Target, a ParB-like nuclease domain-containing protein: MAERKINTEIWLKNPRHSNYPAAADYLDLLLPRSRVQKIVAELKKEKTVLKKAKDILRASQLPLLPPENIHVKENIAKVKSGKKLSPVLLVRSERLIIADGYHRVCSIYYLSEDFDIPCRITDNR

Starting nanobody, numbered sequentially along the chain: QVQLVESGGGLVQTGGSLRLSCAASGRTFSEYNMGWFRQAPGKEREFVSSILAANGLTFYANSVKGRFTISRDNAKNTVYLQMNSLKAEDTAVYYCAADRNLGGLFNVPEEYDYWGQGTQVTVSS

Computed backbone of the complex, before any changes:
Amino acid sequence: MAERKINTEIWLKNPRHSNYPAAADYLDLLLPRSRVQKIVAELKKEKTVLKKAKDILRASQLPLLPPENIHVKENIAKVKSGKKLSPVLLVRSERLIIADGYHRVCSIYYLSEDFDIPCRITDNR
Amino acid sequence: QVQLVESGGGLVQTGGSLRLSCAASGRTFSEYNMGWFRQAPGKEREFVSSILAANGLTFYANSVKGRFTISRDNAKNTVYLQMNSLKAEDTAVYYCAADRNLGGLFNVPEEYDYWGQGTQVTVSS
Repeated sequence: MAERKINTEIWLKNPRHSNYPAAADYLDLLLPRSRVQKIVAELKKEKTVLKKAKDILRASQLPLLPPENIHVKENIAKVKSGKKLSPVLLVRSERLIIADGYHRVCSIYYLSEDFDIPCRITDNR
Repeated sequence: QVQLVESGGGLVQTGGSLRLSCAASGRTFSEYNMGWFRQAPGKEREFVSSILAANGLTFYANSVKGRFTISRDNAKNTVYLQMNSLKAEDTAVYYCAADRNLGGLFNVPEEYDYWGQGTQVTVSS
């Protein structure tokens, strides 16, 4: 059977190297540095899985940013111009943390709330 | 600047098929994202389908997924909408539209710069 696949017209297969420091910078606001370092190392090892944009937003309890947000517009423009987006980095905690890719999730939601977003996910431990 | 002319509308029975065409004139058709919208009497114009210029990605309203197929032929400056398994709810005037706004949403009529005059599709039970 054909398995569900990353839409490579929209997405890179793996997160860009630069996404991990960005995730670490954000997680430093929430968690002690030693835990952040462990989480980021685990994210680098995780397989990429598919999650729907609407489910990520609902699980994180974060608002859908408006389409006028400059970063949301930039991501939509990337898709419309044929450039690719980097997979999203997620951390399971009391609620889902979007460690990197919040604007990308919002942008894809505007394309379709049901679209699959390639993600790497690990636990907050 | 581009001018758009739709054709292929008509009367069809439920379960039938129609193929709409949208012929474009003017320069740079290949640079435009193309969309189909429809408007039933007393209702707002709603998104049906779109196809991106850069990578050929296609998008569909949930109400038409699996039944309608958008395509484009840049050599003929034409975009098509193949409409299968037609339902009474598909009765509307169908409009072709063109958009070069990379940062704008592709399913919002206000983001499209150029519009055709429309072609009537009537689905009878």

All structures and binding changes reported here were computed, not measured.

## Design 1

Leu52→Phe and Phe59→Leu altered the binder's CDR2 loop, where Leu52 had rested against target Val79 and Lys80, and Phe59 against target Leu111 and Phe115. The pair was predicted to be highly favorable for binding, and this design became the parent sequence, the basis for further swaps. Both positions kept their partners, and Phe52 also reached target Leu111. Its ring may have filled this hydrophobic patch better, although neither swap was tested alone.

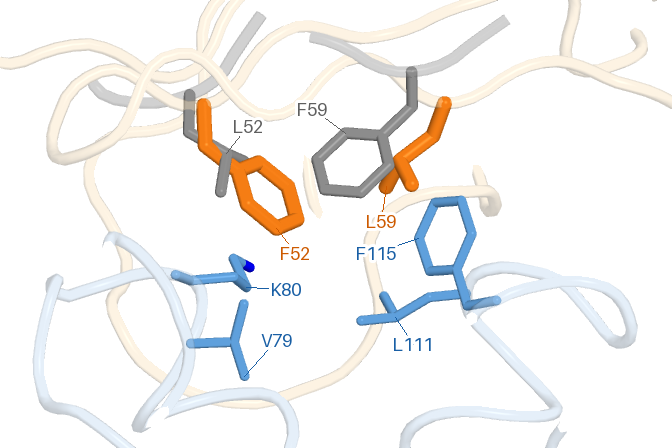
Leu52→Phe and Phe59→Leu (old side chains gray, new orange) with target Val79, Lys80, Leu111 and Phe115 (blue). These views use one predicted model apiece and draw its polar contacts as dashes; only those that persist from model to model count as bonds in the text.

## Design 2

Ala54→Gly removed a CDR2 methyl group that had touched target Ser81. The result was a tighter predicted binder and was carried forward. Gly54 formed a backbone-to-backbone hydrogen bond with target Lys80, and binder Asn55 gained contacts with target Glu9 and Gly82. Glycine probably let the loop settle closer.

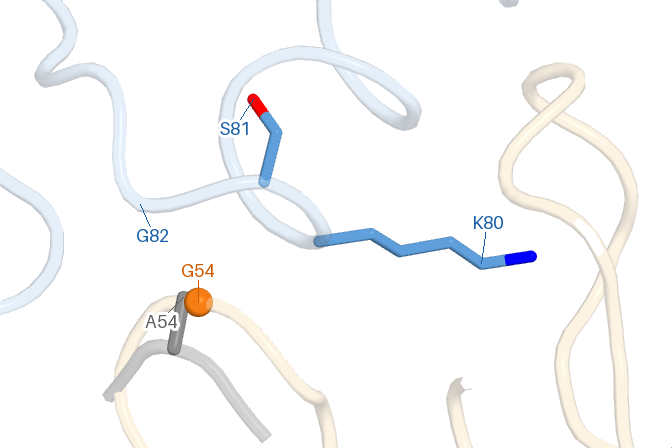
Ala54→Gly with target Lys80, Ser81 and Gly82.

## Design 3

Leu102→Gly removed a CDR3 side chain that lacked a consistent target partner. Owing to this swap, the modelled complex strengthened, and Gly102 was retained. Its backbone hydrogen-bonded to target Lys80, suggesting that flexibility was more useful here than bulk.

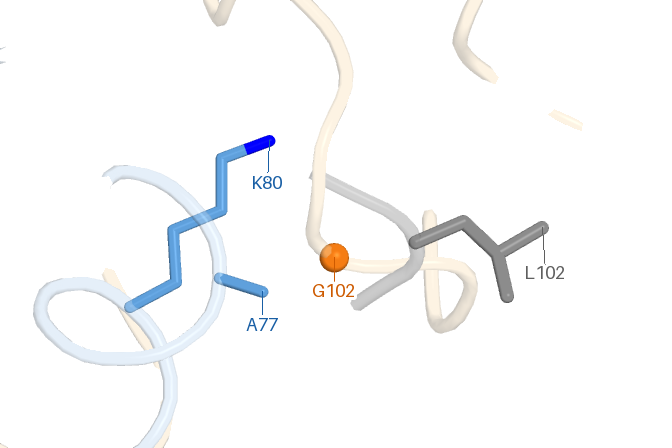
Leu102→Gly with target Ala77 and Lys80.

## Design 4

Gly54→Ala was combined with Gly103→His in CDR3. Gly54 had bonded to target Lys80, while Gly103 had grazed the target helix from Lys73 to Lys80. The pair was expected to weaken binding greatly and was dropped. Ala54 traded the backbone bond for contact with target Ser81, and His103 made only marginal contact. The lost bond plausibly contributed, mirroring design 2.

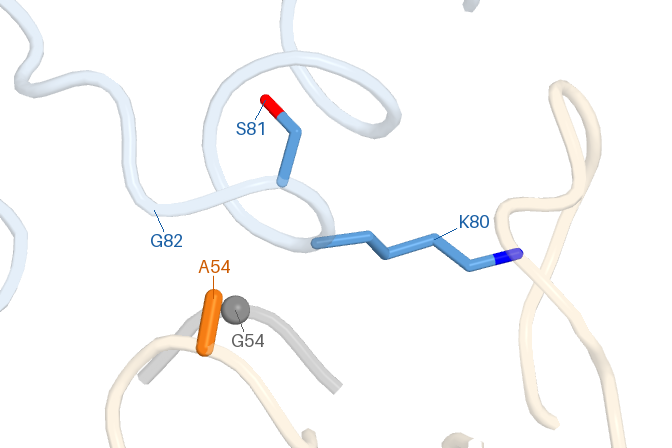
Gly54→Ala with target Lys80, Ser81 and Gly82.

## Design 5

Ala53→Ser added a hydroxyl to a CDR2 residue that had only brushed target Lys80. Computationally, this design bound comparably to the parent sequence and was not adopted. Ser53 remained just as peripheral, apparently finding no partner for its hydroxyl.

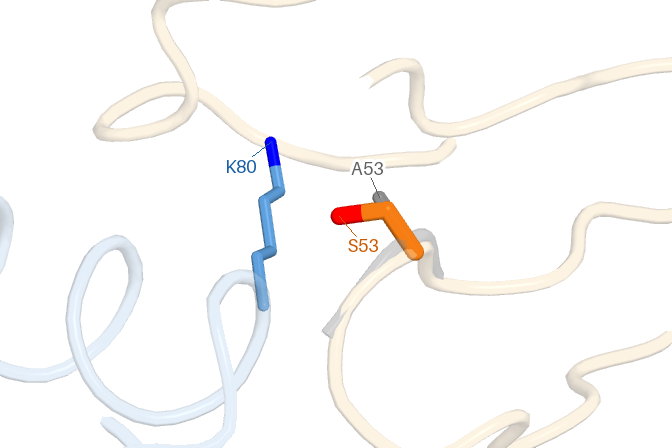
Ala53→Ser with target Lys80.

## Design 6

Phe52→Tyr and Leu59→Ile changed the ring lying against target Val79, Lys80 and Leu111, and the leucine touching target Phe115. With both applied, predicted binding weakened sharply, and the parent sequence stood. The binder could not be placed reliably, so contacts offered no explanation. A buried hydroxyl or isoleucine's branching near the backbone may have disturbed the fit.

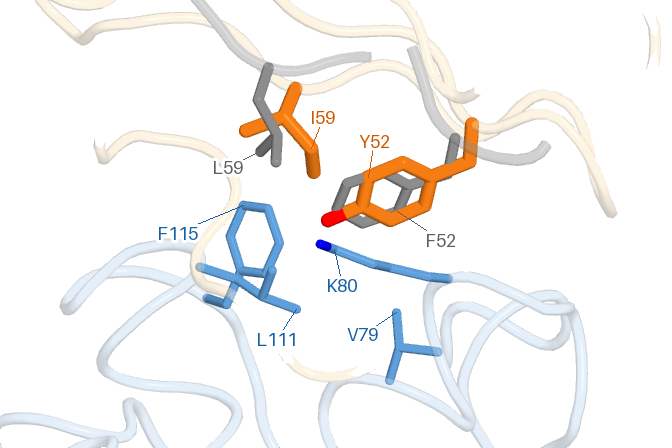
Phe52→Tyr and Leu59→Ile with target Val79, Lys80, Leu111 and Phe115.

## Design 7

Gly104→Phe replaced a CDR3 glycine whose backbone had bonded to target Lys80. The swap was predicted to be highly unfavorable and was discarded. Phe104 met target Pro67, Lys73 and Ile76, but binder positions 54, 102 and 104 all lost their bonds to that lysine. Accommodating the ring probably displaced both loops.

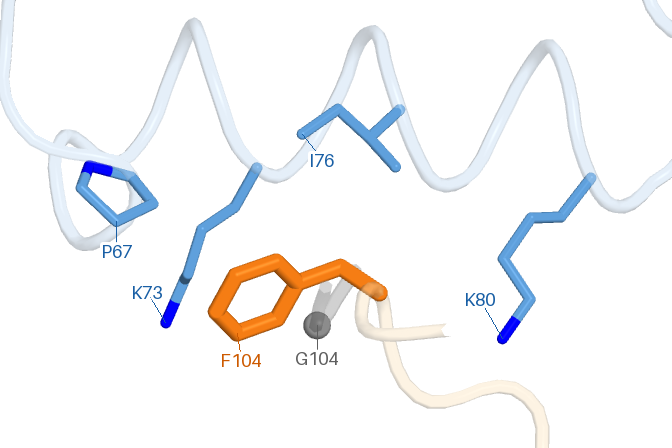
Gly104→Phe with target Pro67, Lys73, Ile76 and Lys80.

## Design 8

Gly54→Arg and Leu105→Arg added positive charges where Gly54 had bonded to target Lys80 and Leu105, in CDR3, had touched target Pro67 and Tyr110. The resulting binder was modelled as about as tight as the parent sequence, which was kept. Arg54 lay against target Ser81 and Gly82, while Arg105 held target Pro67 and made a backbone bond to Lys80. These and other gains may have offset the lost bonds from binder positions 54, 102 and 104.

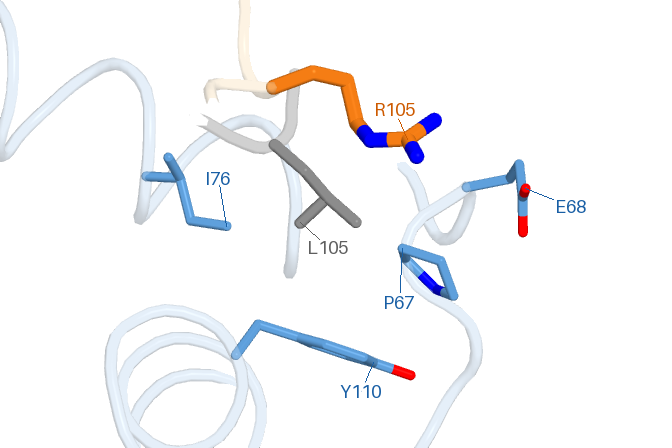
Leu105→Arg with target Pro67, Glu68, Ile76 and Tyr110.

## Design 9

Gly54→Trp placed the largest side chain at a position that had bonded to the backbone of target Lys80. Owing to this swap, the predicted complex weakened greatly, and the design was dropped. No dependable binding geometry emerged. Possibly the rigid indole could not bend away as arginine could.

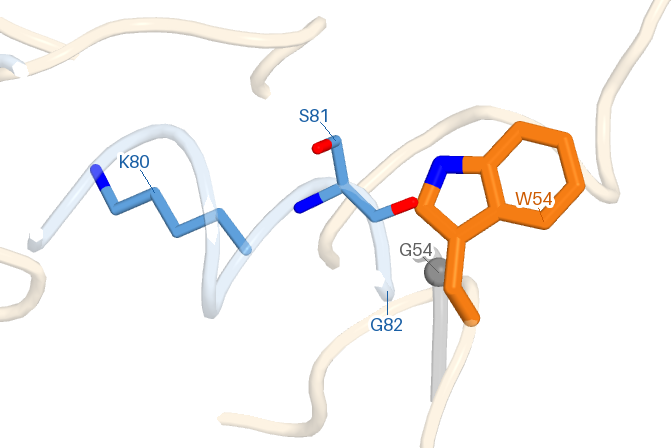
Gly54→Trp with target Lys80, Ser81 and Gly82.

## Design 10

Leu57→Phe in CDR2 accompanied Gly102→Arg. Leu57 had skimmed target Asn7, Ile10, Val79 and Leu111, and Gly102 had bonded to target Lys80. The pair was expected to weaken binding substantially and was not retained. Phe57 reached target Ile10 and Phe115, but Arg102 merely grazed target Lys73, and binder Asn55 lost its bond to target Val79. Lost hydrogen bonds, and perhaps charge repulsion, likely outweighed the added packing.

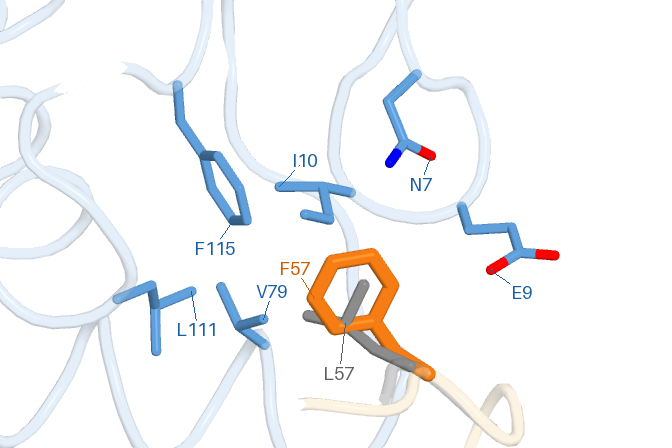
Leu57→Phe with target Asn7, Glu9, Ile10, Val79, Leu111 and Phe115.

## Design 11

Ala53→Ser was paired with Leu59→Phe. Ala53 had brushed target Lys80, and Leu59 had contacted target Phe115. Computationally, this design bound more favorably than the parent sequence and replaced it. Ser53 now hydrogen-bonded to the backbone of target Lys80, and Phe59 spanned target Leu111 and Phe115. Because serine alone had been neutral, the gain probably required the restored ring, by itself or together with serine.

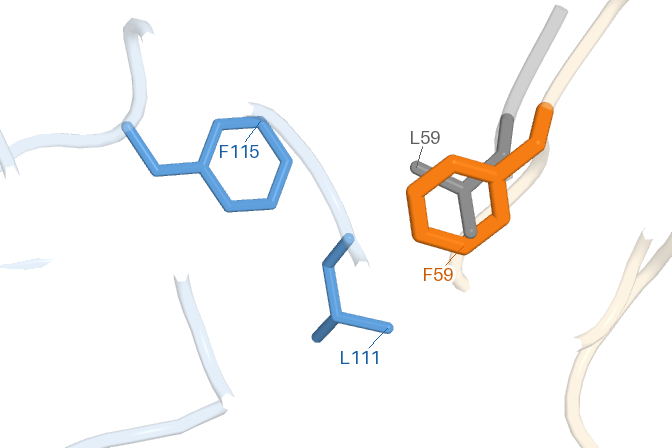
Leu59→Phe with target Leu111 and Phe115.

## Design 12

Phe59→Val shortened the side chain spanning target Leu111 and Phe115. When it was applied, predicted binding fell steeply, so Phe59 stayed. Val59 scarcely reached target Leu111, and binder Phe52 lost contact with target Val79. Valine was probably too small to cover the patch.

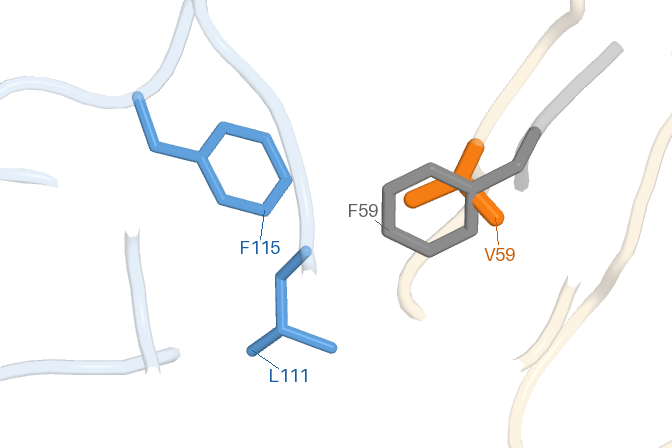
Phe59→Val with target Leu111 and Phe115.

## Design 13

Asn55→Asp and Leu57→Thr altered CDR2, where Asn55 had touched target Glu9 and bonded to the backbone of target Val79, and Leu57 had rested on target Ile10. The pair was predicted to be strongly unfavorable and was discarded. Without a reliable placement, the cause remained uncertain. Aspartate could have repelled the glutamate and lacked asparagine's hydrogen-bond donor, while threonine offered less hydrophobic surface.

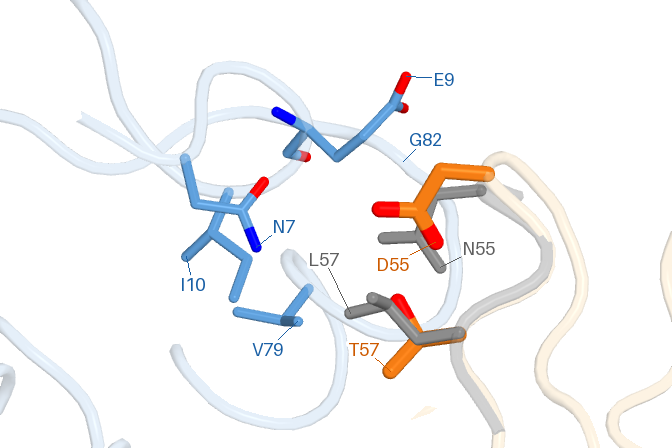
Asn55→Asp and Leu57→Thr, laid onto the parent sequence's pose, with target Asn7, Glu9, Ile10, Val79 and Gly82.

## Design 14

Leu57→Ala trimmed the side chain resting on target Ile10. The result was a far looser predicted binder, and Leu57 was kept. Ala57 found no lasting target contact, suggesting that leucine's hydrophobic reach mattered despite its small footprint.

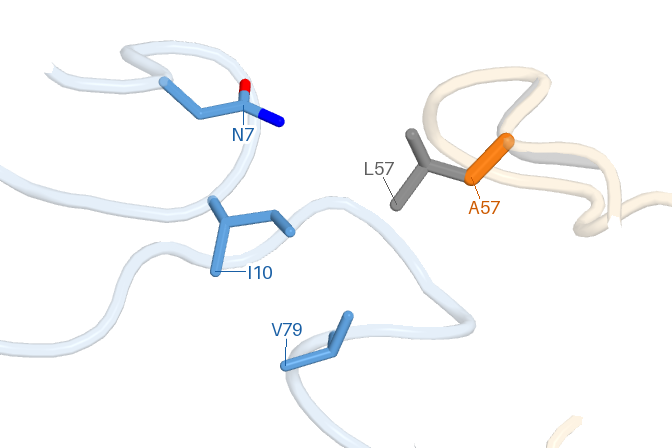
Leu57→Ala with target Asn7, Ile10 and Val79.

## Design 15

Phe106→Tyr added a hydroxyl to the CDR3 ring lying against target Leu111. With this swap, the modelled complex stayed about as strong as before, and the parent sequence stood. Tyr106 kept the contact and hydrogen-bonded to that leucine's backbone, perhaps only repaying the cost of stripping water from the hydroxyl.

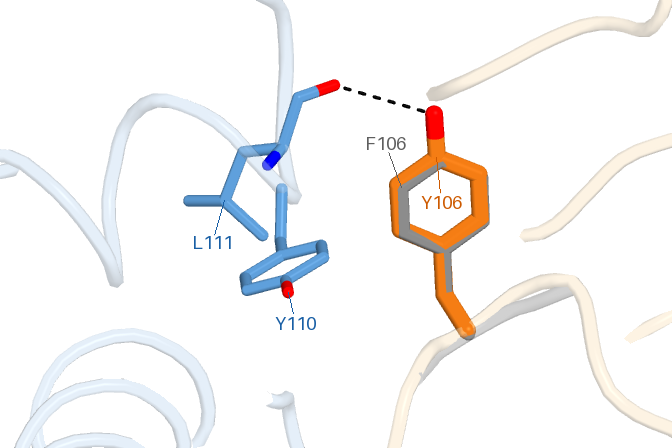
Phe106→Tyr with target Tyr110 and Leu111.

## Design 16

Gly54→Val and Gly104→Ile replaced glycines whose backbones had bonded to target Lys80. The pair was expected to weaken binding severely and was dropped. The complex was too uncertain to assign contacts. Branched side chains may have kept the loops from approaching the lysine, though the swaps were not separated.

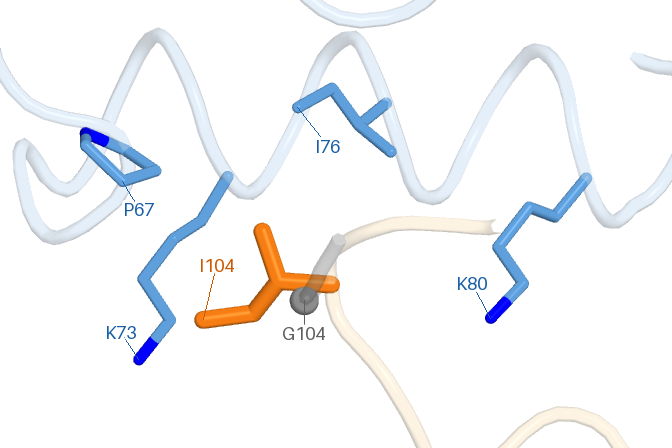
Gly104→Ile with target Pro67, Lys73, Ile76 and Lys80.

## Design 17

Gly103→Lys added a charged side chain where glycine had grazed target Lys73, Ile76, Ala77 and Lys80. Computationally, this design bound less favorably than the parent sequence and was not adopted. Lys103 lay against target Lys73, and binder Gly102 lost its bond to target Lys80. That loss and the adjacent like charges may have outweighed new bonds to target Lys80 from binder Leu105 and Glu111.

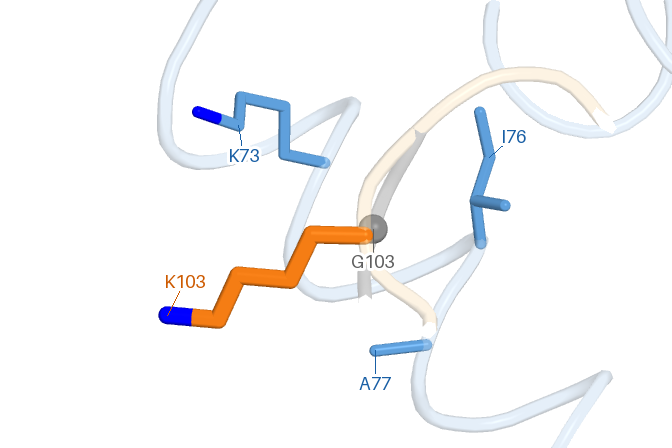
Gly103→Lys with target Lys73, Ile76 and Ala77.

## Final sequence and target preferences

Design 11 was the best overall, with far stronger predicted binding than the starting nanobody and a confidently modelled interface. It carried Leu52→Phe, Ala53→Ser, Ala54→Gly and Leu102→Gly, with position 59 returned to phenylalanine.

Final sequence: QVQLVESGGGLVQTGGSLRLSCAASGRTFSEYNMGWFRQAPGKEREFVSSIFSGNGLTFYANSVKGRFTISRDNAKNTVYLQMNSLKAEDTAVYYCAADRNGGGLFNVPEEYDYWGQGTQVTVSS

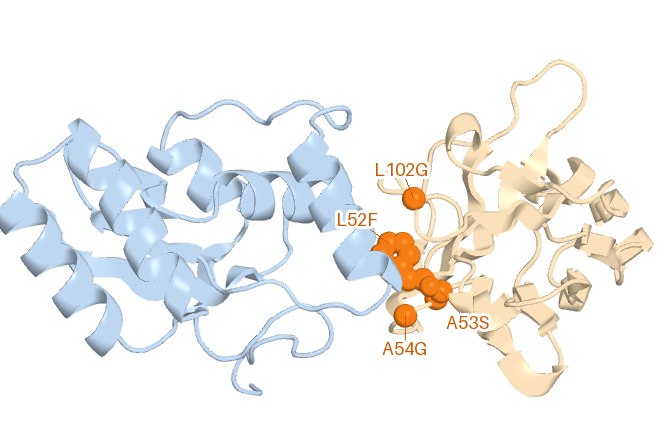
The final complex, with the target pale blue, the binder pale orange and side chains differing from the start as orange spheres.

The predictions favored a binder that surrounded target Lys80, using backbone hydrogen bonds from binder Gly54, Gly102 and Gly104, a hydrogen bond from Ser53 and a salt bridge from Asp99. Alongside, the neutral amide of binder Asn55 engaged the backbone of target Val79.

They also favored hydrophobic cover: binder Phe52, Phe59 and either Phe or Tyr at 106 around target Leu111, and binder Leu57 against target Ile10. Binder Leu105 covered target Pro67 and Tyr110, although arginines at 54 and 105 together were tolerated. On this computed evidence, the changes to avoid were short side chains at binder positions 57 and 59, large rings at 54 and 104, and lysine at 103. Added packing generally did not repay the loss of backbone bonds to target Lys80.